An isoleucine, one residue from the end of the chain, offered a binder both a branched hydrophobic side chain to pack against and a loop backbone to hydrogen-bond with. It belonged to the target, the phytocyanin domain of early nodulin-like protein 14 from Arabidopsis thaliana.

Target sequence: NEVTVGGKSGDWKIPPSSSYSFTEWAQKARFKVGDFIVFRYESGKDSVLEVTKEAYNSCNTTNPLANYTDGETKVKLDRSGPFYFISGANGHCEKGQKLSLVVIS

Starting minibinder, 72 residues: GIYYEKAKAKVSGKTYKLTALVVEDENGEKEYFFYFDDDDPYADEISEEDFKELEKILKEKQNGNAQLLHPQ

Predicted starting complex, target first:
């Protein structure tokens, strides 16, 4: 099953206001092992970094677990537990372009 | 590591059946992700108000290291 970040019409970008959160959006979904999370963005102008919890909290982009730049990134959620994603574009994570989600089984 | 625990909590006279996915790091610190059991009779009708109160109770029990997932 595939779930697109930001829902049907959403893109992976700096949120339009401080009241919007990708993480809050994700908390209303159920993710299962084997699902794919899909990020849509302009290749060459943004990226998706899978990171540790510590890097997520600090917006540290230097040593990601994975770095995707292809413009439509599909990540398989291949284990239960939390996953953390941030934008690799300068300043984007600090402006709220980050997502945490949990896979329960 | 990751493991699961059963839990119960009461809000507004209703006792909710929950499971926690527990993530324990190398330092022994734990983070809890609670979700409603499939057989819970009340979760489908929980108000936003009661949901937030339930999440608050769960966070207090786990020293703030907890989240509650919405029912499906």
């Amino acid at each position: 099953n595939e779930v697109t970040v930001g829902g049907k019409s959403g893109d992976w970008k700096i949120p339009p206001s401080s009241s919007y959160s990708f993480t809050e959006w994700a908390q209303k979904a159920r993710f299962k092992v084997g699902d794919f999370i899909v990020f849509r963005y302009e290749s060459g102008k943004d990226s998706v970094l899978e990171v540790t919890k510590e890097a997520y909290n600090s917006c540290n982009t230097t040593n990601p677990l994975a770095n995707y730049t292809d413009g439509e990134t599909k990540v398989k959620l291949d284990r239960s537990g939390p996953f953390y994603f941030i934008s690799g574009a300068n300043g984007h994570c600090e402006k709220g372009q980050k997502l945490s989600l949990v896979v329960i089984s | 590591g990751i493991y699961y625990e059963k839990a119960k909590a009461k809000v507004s006279g209703k006792t909710y059946k929950l499971t926690a996915l527990v993530v324990e790091d190398e330092n022994g610190e734990k983070e809890y992700f609670f979700y409603f059991d499939d057989d819970d009779p009340y979760a489908d009708e929980i108000s936003e108000e009661d949901f937030k109160e339930l999440e608050k109770i769960l966070k207090e029990k786990q020293n703030g290291n907890a989240q509650l997932l919405h029912p499906q």

Every structure and binding effect described here was computed, not measured.

That isoleucine, Ile104, formed a largely nonpolar patch with target Gly81, Pro82 and Val102. The binder covered it with Leu21, Val23, Phe33 and Tyr35 from its strands and Leu69 from its terminal loop. The polar side of the target site included Gln27, Lys28 and Lys53 in helices and Arg30 in a loop. Each mutant was made from the current lead, the best design so far, and compared with it.

## Mutant 1: Tyr4Gln, Leu69Met, Gln72Ser

Tyr4, on the binder's first strand, hydrogen-bonded to the backbone of target Ile104. In the terminal loop, Leu69 lay against target Val102 and Gln72 against target Arg30. Predicted binding was weaker with all three replaced, and the starting design remained the lead. No reliable pose emerged, so the loss could not be traced to one change.

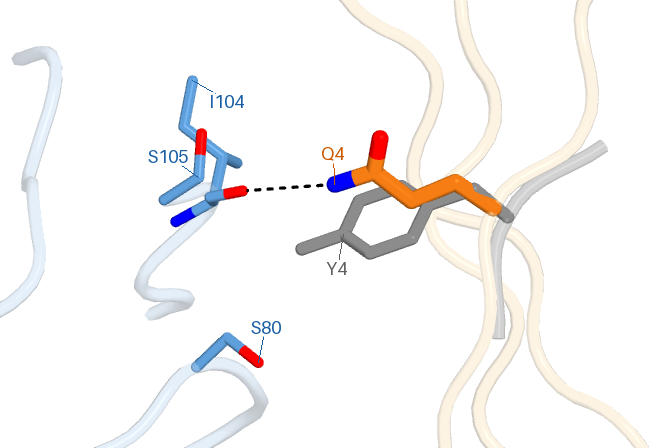
Tyr4Gln is shown with the old side chain in gray, the new one in orange, and target Ser80, Ile104 and Ser105 in blue. The close-ups each come from a single predicted structure, whose polar contacts are dashed; some don't hold up in repeat predictions, and the text doesn't count them.

## Mutant 2: Tyr4Ser, Phe33Ala, Tyr35Asp

Small residues replaced Tyr4 and two aromatics of the third strand: Phe33, which covered target Pro82 and Val102, and Tyr35, which rested on target Ile104. The combination was predicted to be neutral and was not kept. Ser4 had no stable partner, Ala33 only grazed target Ile104, and Asp35 hydrogen-bonded to target Gln27. The binder had docked differently, so this result did not show that the rings were dispensable in the original pose.

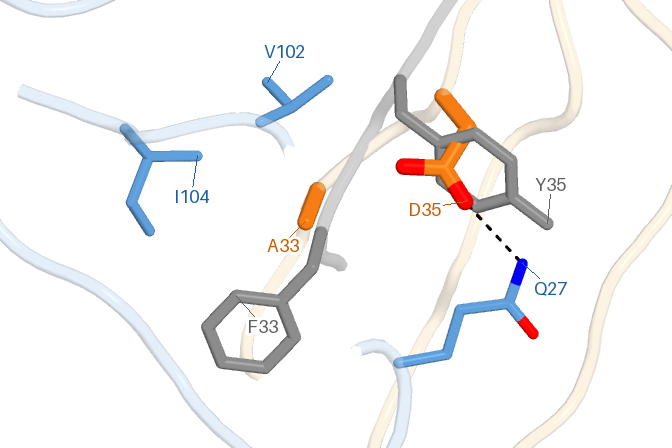
Tyr35Asp and Phe33Ala appear with target Gln27, Val102 and Ile104, the old binder overlaid on the new pose.

## Mutant 3: Pro41Glu, Gln72Arg

Both changes fell in loops, where Pro41 made no lasting target contact and Gln72 touched target Arg30. Predicted binding hardly moved, and the lead stood. Arg72 still lay against that arginine, bringing two positive charges together. The backbone of binder Phe36 gained a hydrogen bond to target Arg30, while target Ile104 exchanged contact with binder Leu21 for Leu69. Gains and costs may have cancelled.

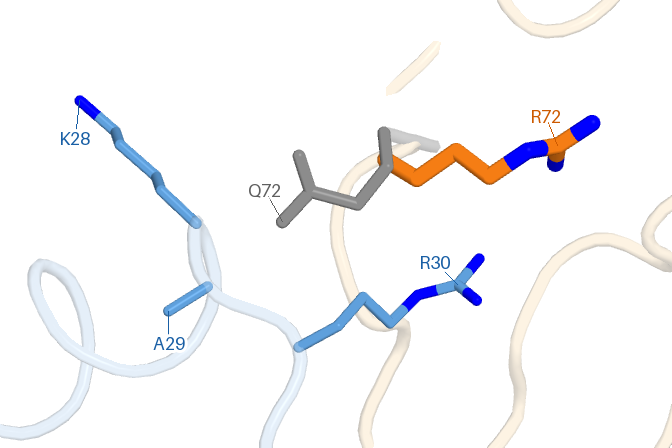
Gln72Arg is shown beside target Lys28, Ala29 and Arg30.

## Mutant 4: Tyr4Arg

A flexible, positive side chain replaced the tyrosine that bonded to the backbone of target Ile104. The result was a large predicted loss, and the change was discarded. The binder could no longer be placed with confidence. The rigid ring may have held its hydroxyl where the original pose needed it, or helped support the binder's sheet.

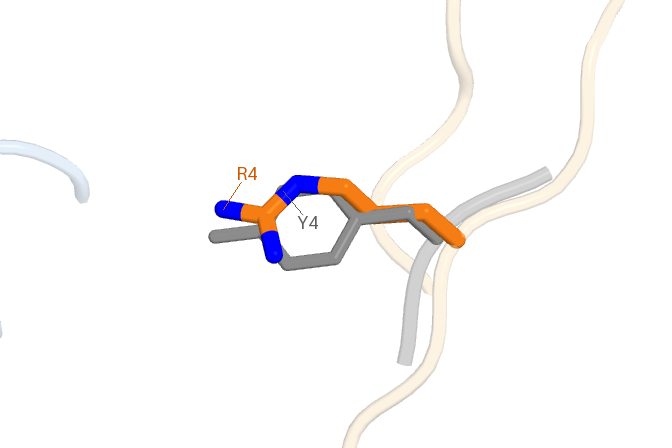
Tyr4Arg appears with the old binder overlaid on the new pose and no target residue near enough to draw.

## Mutant 5: Tyr4Leu, Phe33Tyr, Tyr35Trp

Position 4 gave up its hydrogen-bonding hydroxyl, while the two rings over target Pro82, Val102 and Ile104 grew larger. The modelled interface deteriorated sharply, leaving the lead in place. There was no dependable pose to inspect. Crowding of the patch and loss of the hydrogen bond were both plausible causes.

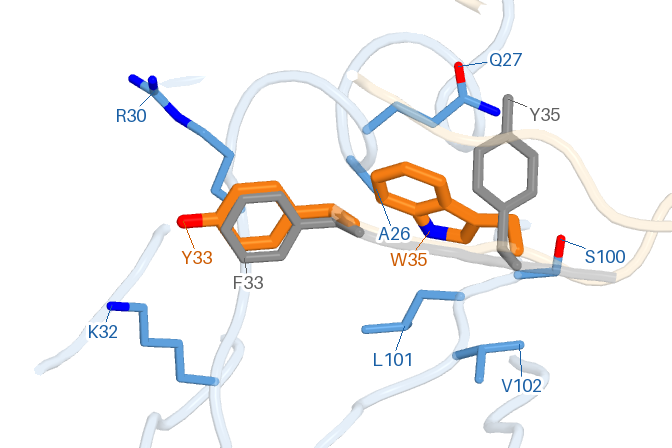
Tyr35Trp and Phe33Tyr appear with target residues including Gln27, Arg30 and Val102, the old binder overlaid on the new pose.

## Mutant 6: Gln72Arg

The terminal glutamine, which touched target Arg30, was now changed alone. This was predicted to diminish binding slightly and was not adopted. Arg72 kept the contact but sat near the positive charges of target Arg30 and Lys32, suggesting mild repulsion. Elsewhere, binder Tyr4 gained a hydrogen bond to target Ser105, and binder Gln67 lost one to target Gln27.

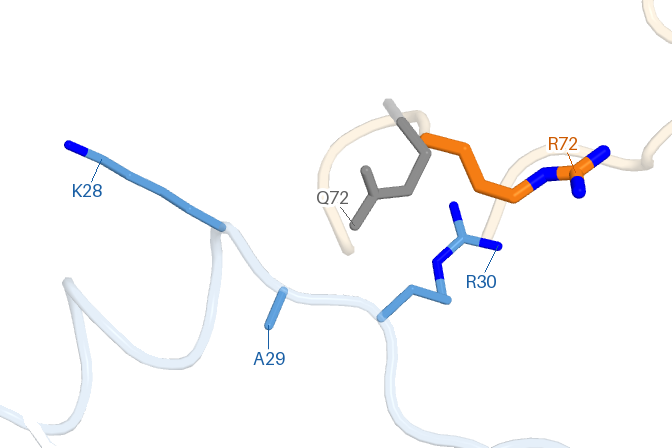
Gln72Arg is drawn with target Lys28, Ala29 and Arg30.

## Mutant 7: Leu21Tyr, Glu31Asp, Tyr35Ile

Leu21, on the second strand, contacted target Gly81 and Ile104. On the third, Glu31 formed a salt bridge with target Lys53, and Tyr35 met target Ile104. Together the changes were predicted to be deleterious and were dropped. Asp31 preserved the bridge and Tyr21 still reached target Ile104, but Ile35 lay on target Arg30 and Val102. The pose had shifted, and binder Gln67, Leu69 and Gln72 all lost contacts, which probably outweighed the new ones.

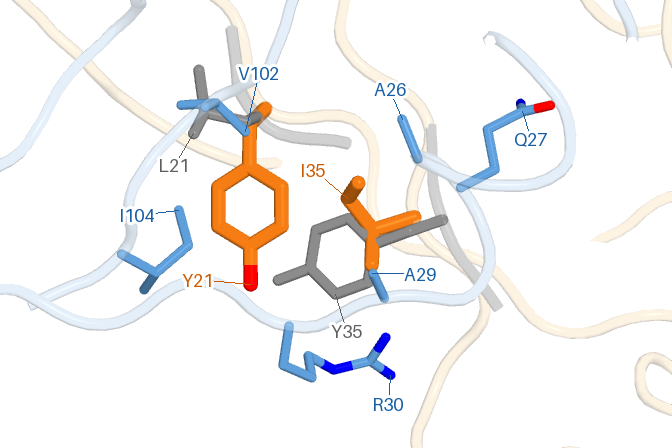
Tyr35Ile and Leu21Tyr appear with target residues including Arg30, Val102 and Ile104, the old binder overlaid on the new pose.

## Mutant 8: Ile2Asn, Leu21Met, Leu69Trp

Ile2, on the first strand, only brushed target Ser80 and Gly81, whereas Leu21 and Leu69 sat on the nonpolar patch. Predicted binding was far weaker, so none of the changes survived. No trustworthy pose was found. Tryptophan may have been too bulky beside target Val102, or asparagine poorly suited to a strand, but neither was tested alone.

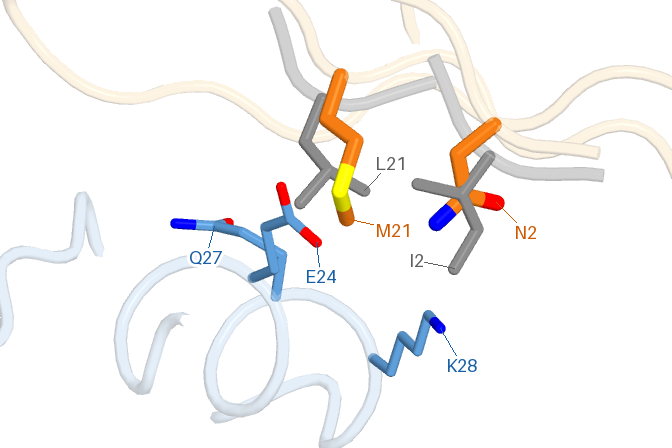
Leu21Met and Ile2Asn appear with target Glu24, Gln27 and Lys28, the old binder overlaid on the new pose.

## Mutant 9: Tyr4Ser, Phe33Met, Gln72Trp

Tyr4 had bonded to target Ile104, Phe33 had covered target Pro82 and Val102, and Gln72 had touched target Arg30. Replacing them brought a large predicted loss, and the lead was retained. The pose was uncertain. Serine at position 4 had been tolerated in mutant 2, so its effect may have depended on whether the accompanying changes allowed another way to dock.

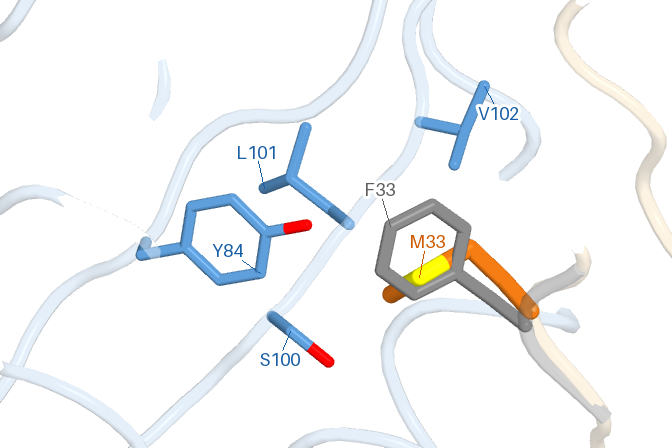
Phe33Met appears with target Tyr84, Ser100, Leu101 and Val102, the old binder overlaid on the new pose.

## Mutant 10: Ala7Ser, Gln62Glu

Neither Ala7, on the first strand, nor Gln62, on the helix, had a consistent target partner. The pair was predicted to be strongly deleterious and was set aside. No reliable pose remained, and contacts did not explain the result.

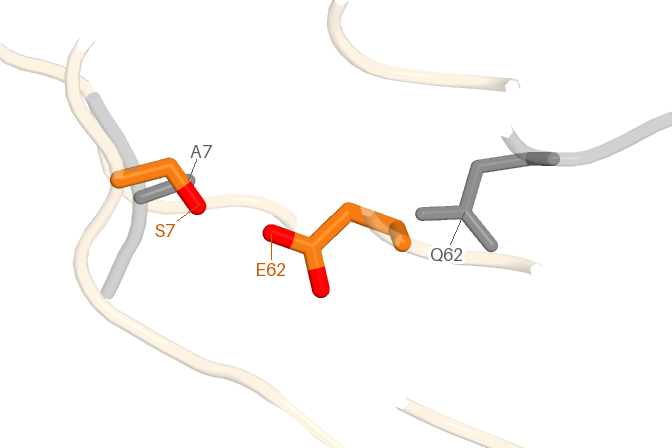
Ala7Ser and Gln62Glu appear with the old binder overlaid on the new pose and no target residue within drawing range.

## Mutant 11: Tyr4Asn, Glu31Gln, Phe36Leu

These changes shortened the side chain bonded to target Ile104, neutralized the partner of target Lys53, and replaced a third-strand ring that skimmed target Arg30. The modelled interface deteriorated, and the lead stayed. Asn4 scarcely reached target Ser105, Gln31 held target Lys53 by a hydrogen bond instead of a salt bridge, and Leu36 remained marginal. A new bridge from binder Asp38 to target Arg30 apparently could not offset the lost contacts.

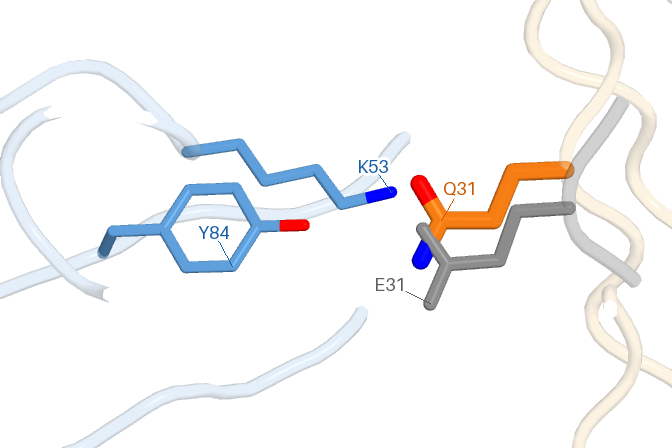
Glu31Gln is shown with target Lys53 and Tyr84.

## Mutant 12: His70Tyr, Gln72Arg

In the terminal loop, His70 shared a backbone-to-backbone hydrogen bond with target Gln27 and leaned on target Lys28, while Gln72 touched target Arg30. The pair was predicted to boost binding, and this mutant became the current lead.

Tyr70 kept the histidine's contacts, added packing against target Gln27, and made a backbone hydrogen bond to target Arg30. Binder Glu55 and the Leu68 backbone now bonded to target Gln27 in place of binder Gln67. Arg72 still faced a like charge and had been slightly unfavorable alone, so Tyr70 probably supplied the gain, perhaps by seating the loop more snugly against the target helix.

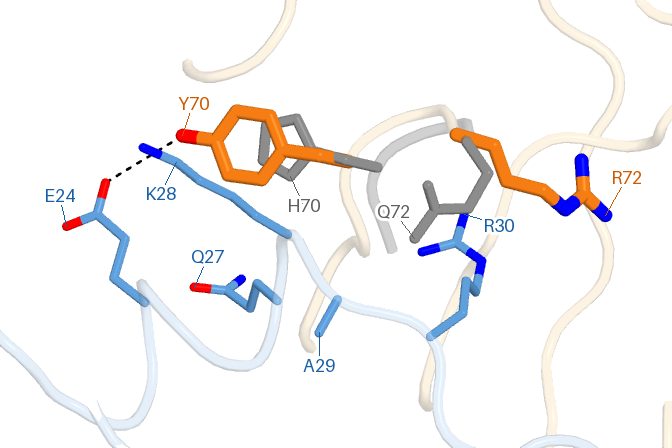
His70Tyr and Gln72Arg are shown with target Glu24, Gln27, Lys28, Ala29 and Arg30.

## Mutant 13: Gln62Tyr

An aromatic ring replaced the helix glutamine, which had no regular contact with the target. Predicted binding was weaker, so mutant 12 remained the lead. Tyr62 found no partner either, yet binder Val23 lost its packing with target Pro82, binder Glu31 a hydrogen bond to target Tyr84, and binder Lys52 a salt bridge to target Glu24. The effect seemed to be indirect.

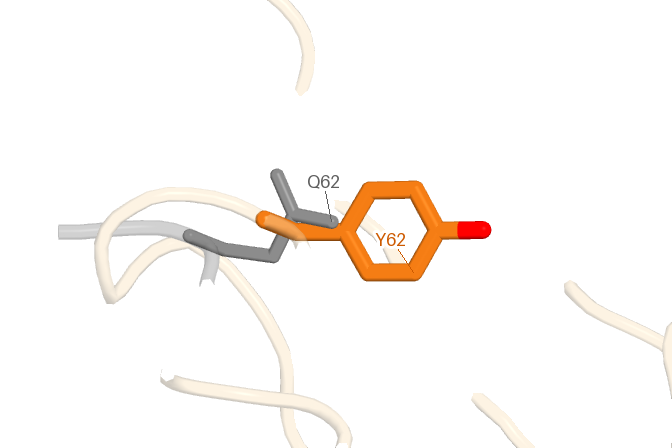
Gln62Tyr is shown with no target residue close enough to draw.

## Mutant 14: Lys14Ile, Gln62Tyr, Gln67Met

Lys14, on the second strand, and Gln62 lacked stable target contacts. Gln67, on the fourth strand, by now only grazed target Thr23, Gln27 and Ser100. The modelled interface improved, and all three changes entered the lead.

Met67 packed against target Gln27, while Ile14 and Tyr62 stayed unengaged. With other binder groups hydrogen-bonding to that glutamine, a flexible nonpolar neighbor may have suited it. Tyr62 alone had been unfavorable, but the role of Met67 could not be separated from that of Ile14, which may have steadied its strand.

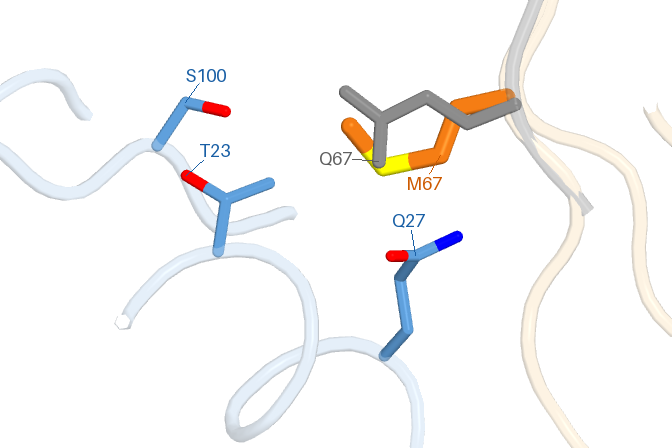
Gln67Met is shown with target Thr23, Gln27 and Ser100.

## Mutant 15: Arg72Val

A small, uncharged residue replaced the terminal arginine that lay against target Arg30. A slight predicted gain followed, and the change was kept. Val72 preserved the packing without the like charge, consistent with the mild repulsion inferred from mutant 6.

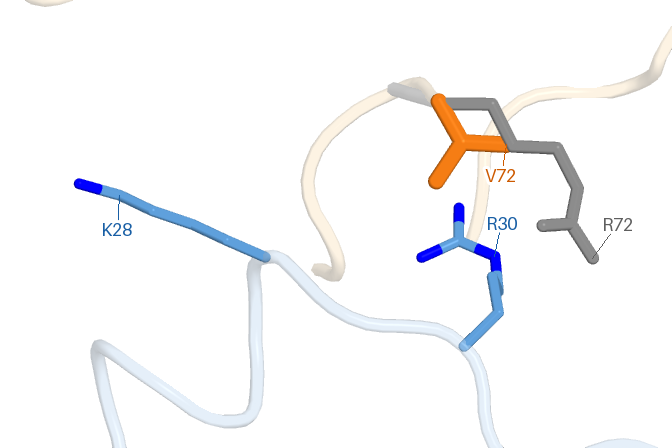
Arg72Val is shown with target Lys28 and Arg30.

## The design and its target

Mutant 15 was the best design overall, carrying Lys14Ile, Gln62Tyr, Gln67Met, His70Tyr and Gln72Val relative to the start. Its predicted binding was far stronger than the starting design's, and its interface was modelled with confidence.

Final sequence: GIYYEKAKAKVSGITYKLTALVVEDENGEKEYFFYFDDDDPYADEISEEDFKELEKILKEKYNGNAMLLYPV

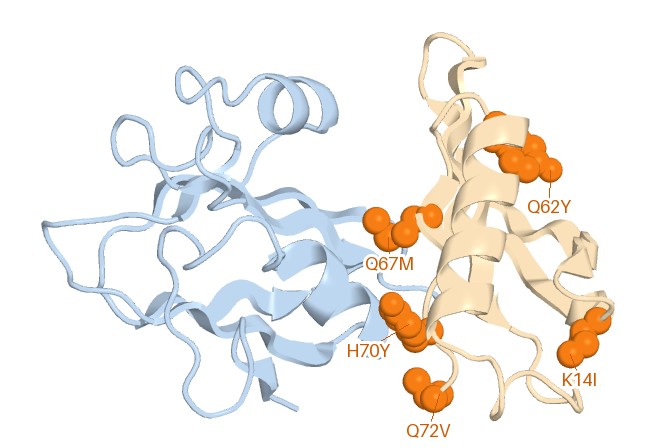
The whole final complex is shown with the target in pale blue, the binder in pale orange, and side chains that differ from the start as orange spheres.

The predictions favored hydrophobic and aromatic cover over target Pro82, Val102 and Ile104, supplied by binder Leu21, Val23, Phe33, Tyr35 and Leu69, with Tyr4 bonding to the target backbone. Complementary charges flanked this patch: binder Glu31 paired with target Lys53, and binder Lys52 with target Glu24.

Around target Gln27, the models preferred tyrosine at binder position 70, accompanied by packing from Met67 and hydrogen bonds from Glu55 and the backbone at 68 and 70. At binder position 72, they leaned toward a small, uncharged side chain against target Arg30.

The predictions argued mildly against positive charge at 72 and strongly against arginine at 4. They also gave no support to replacing several residues over the nonpolar patch at once, which was neutral at best and moved or unsettled the pose.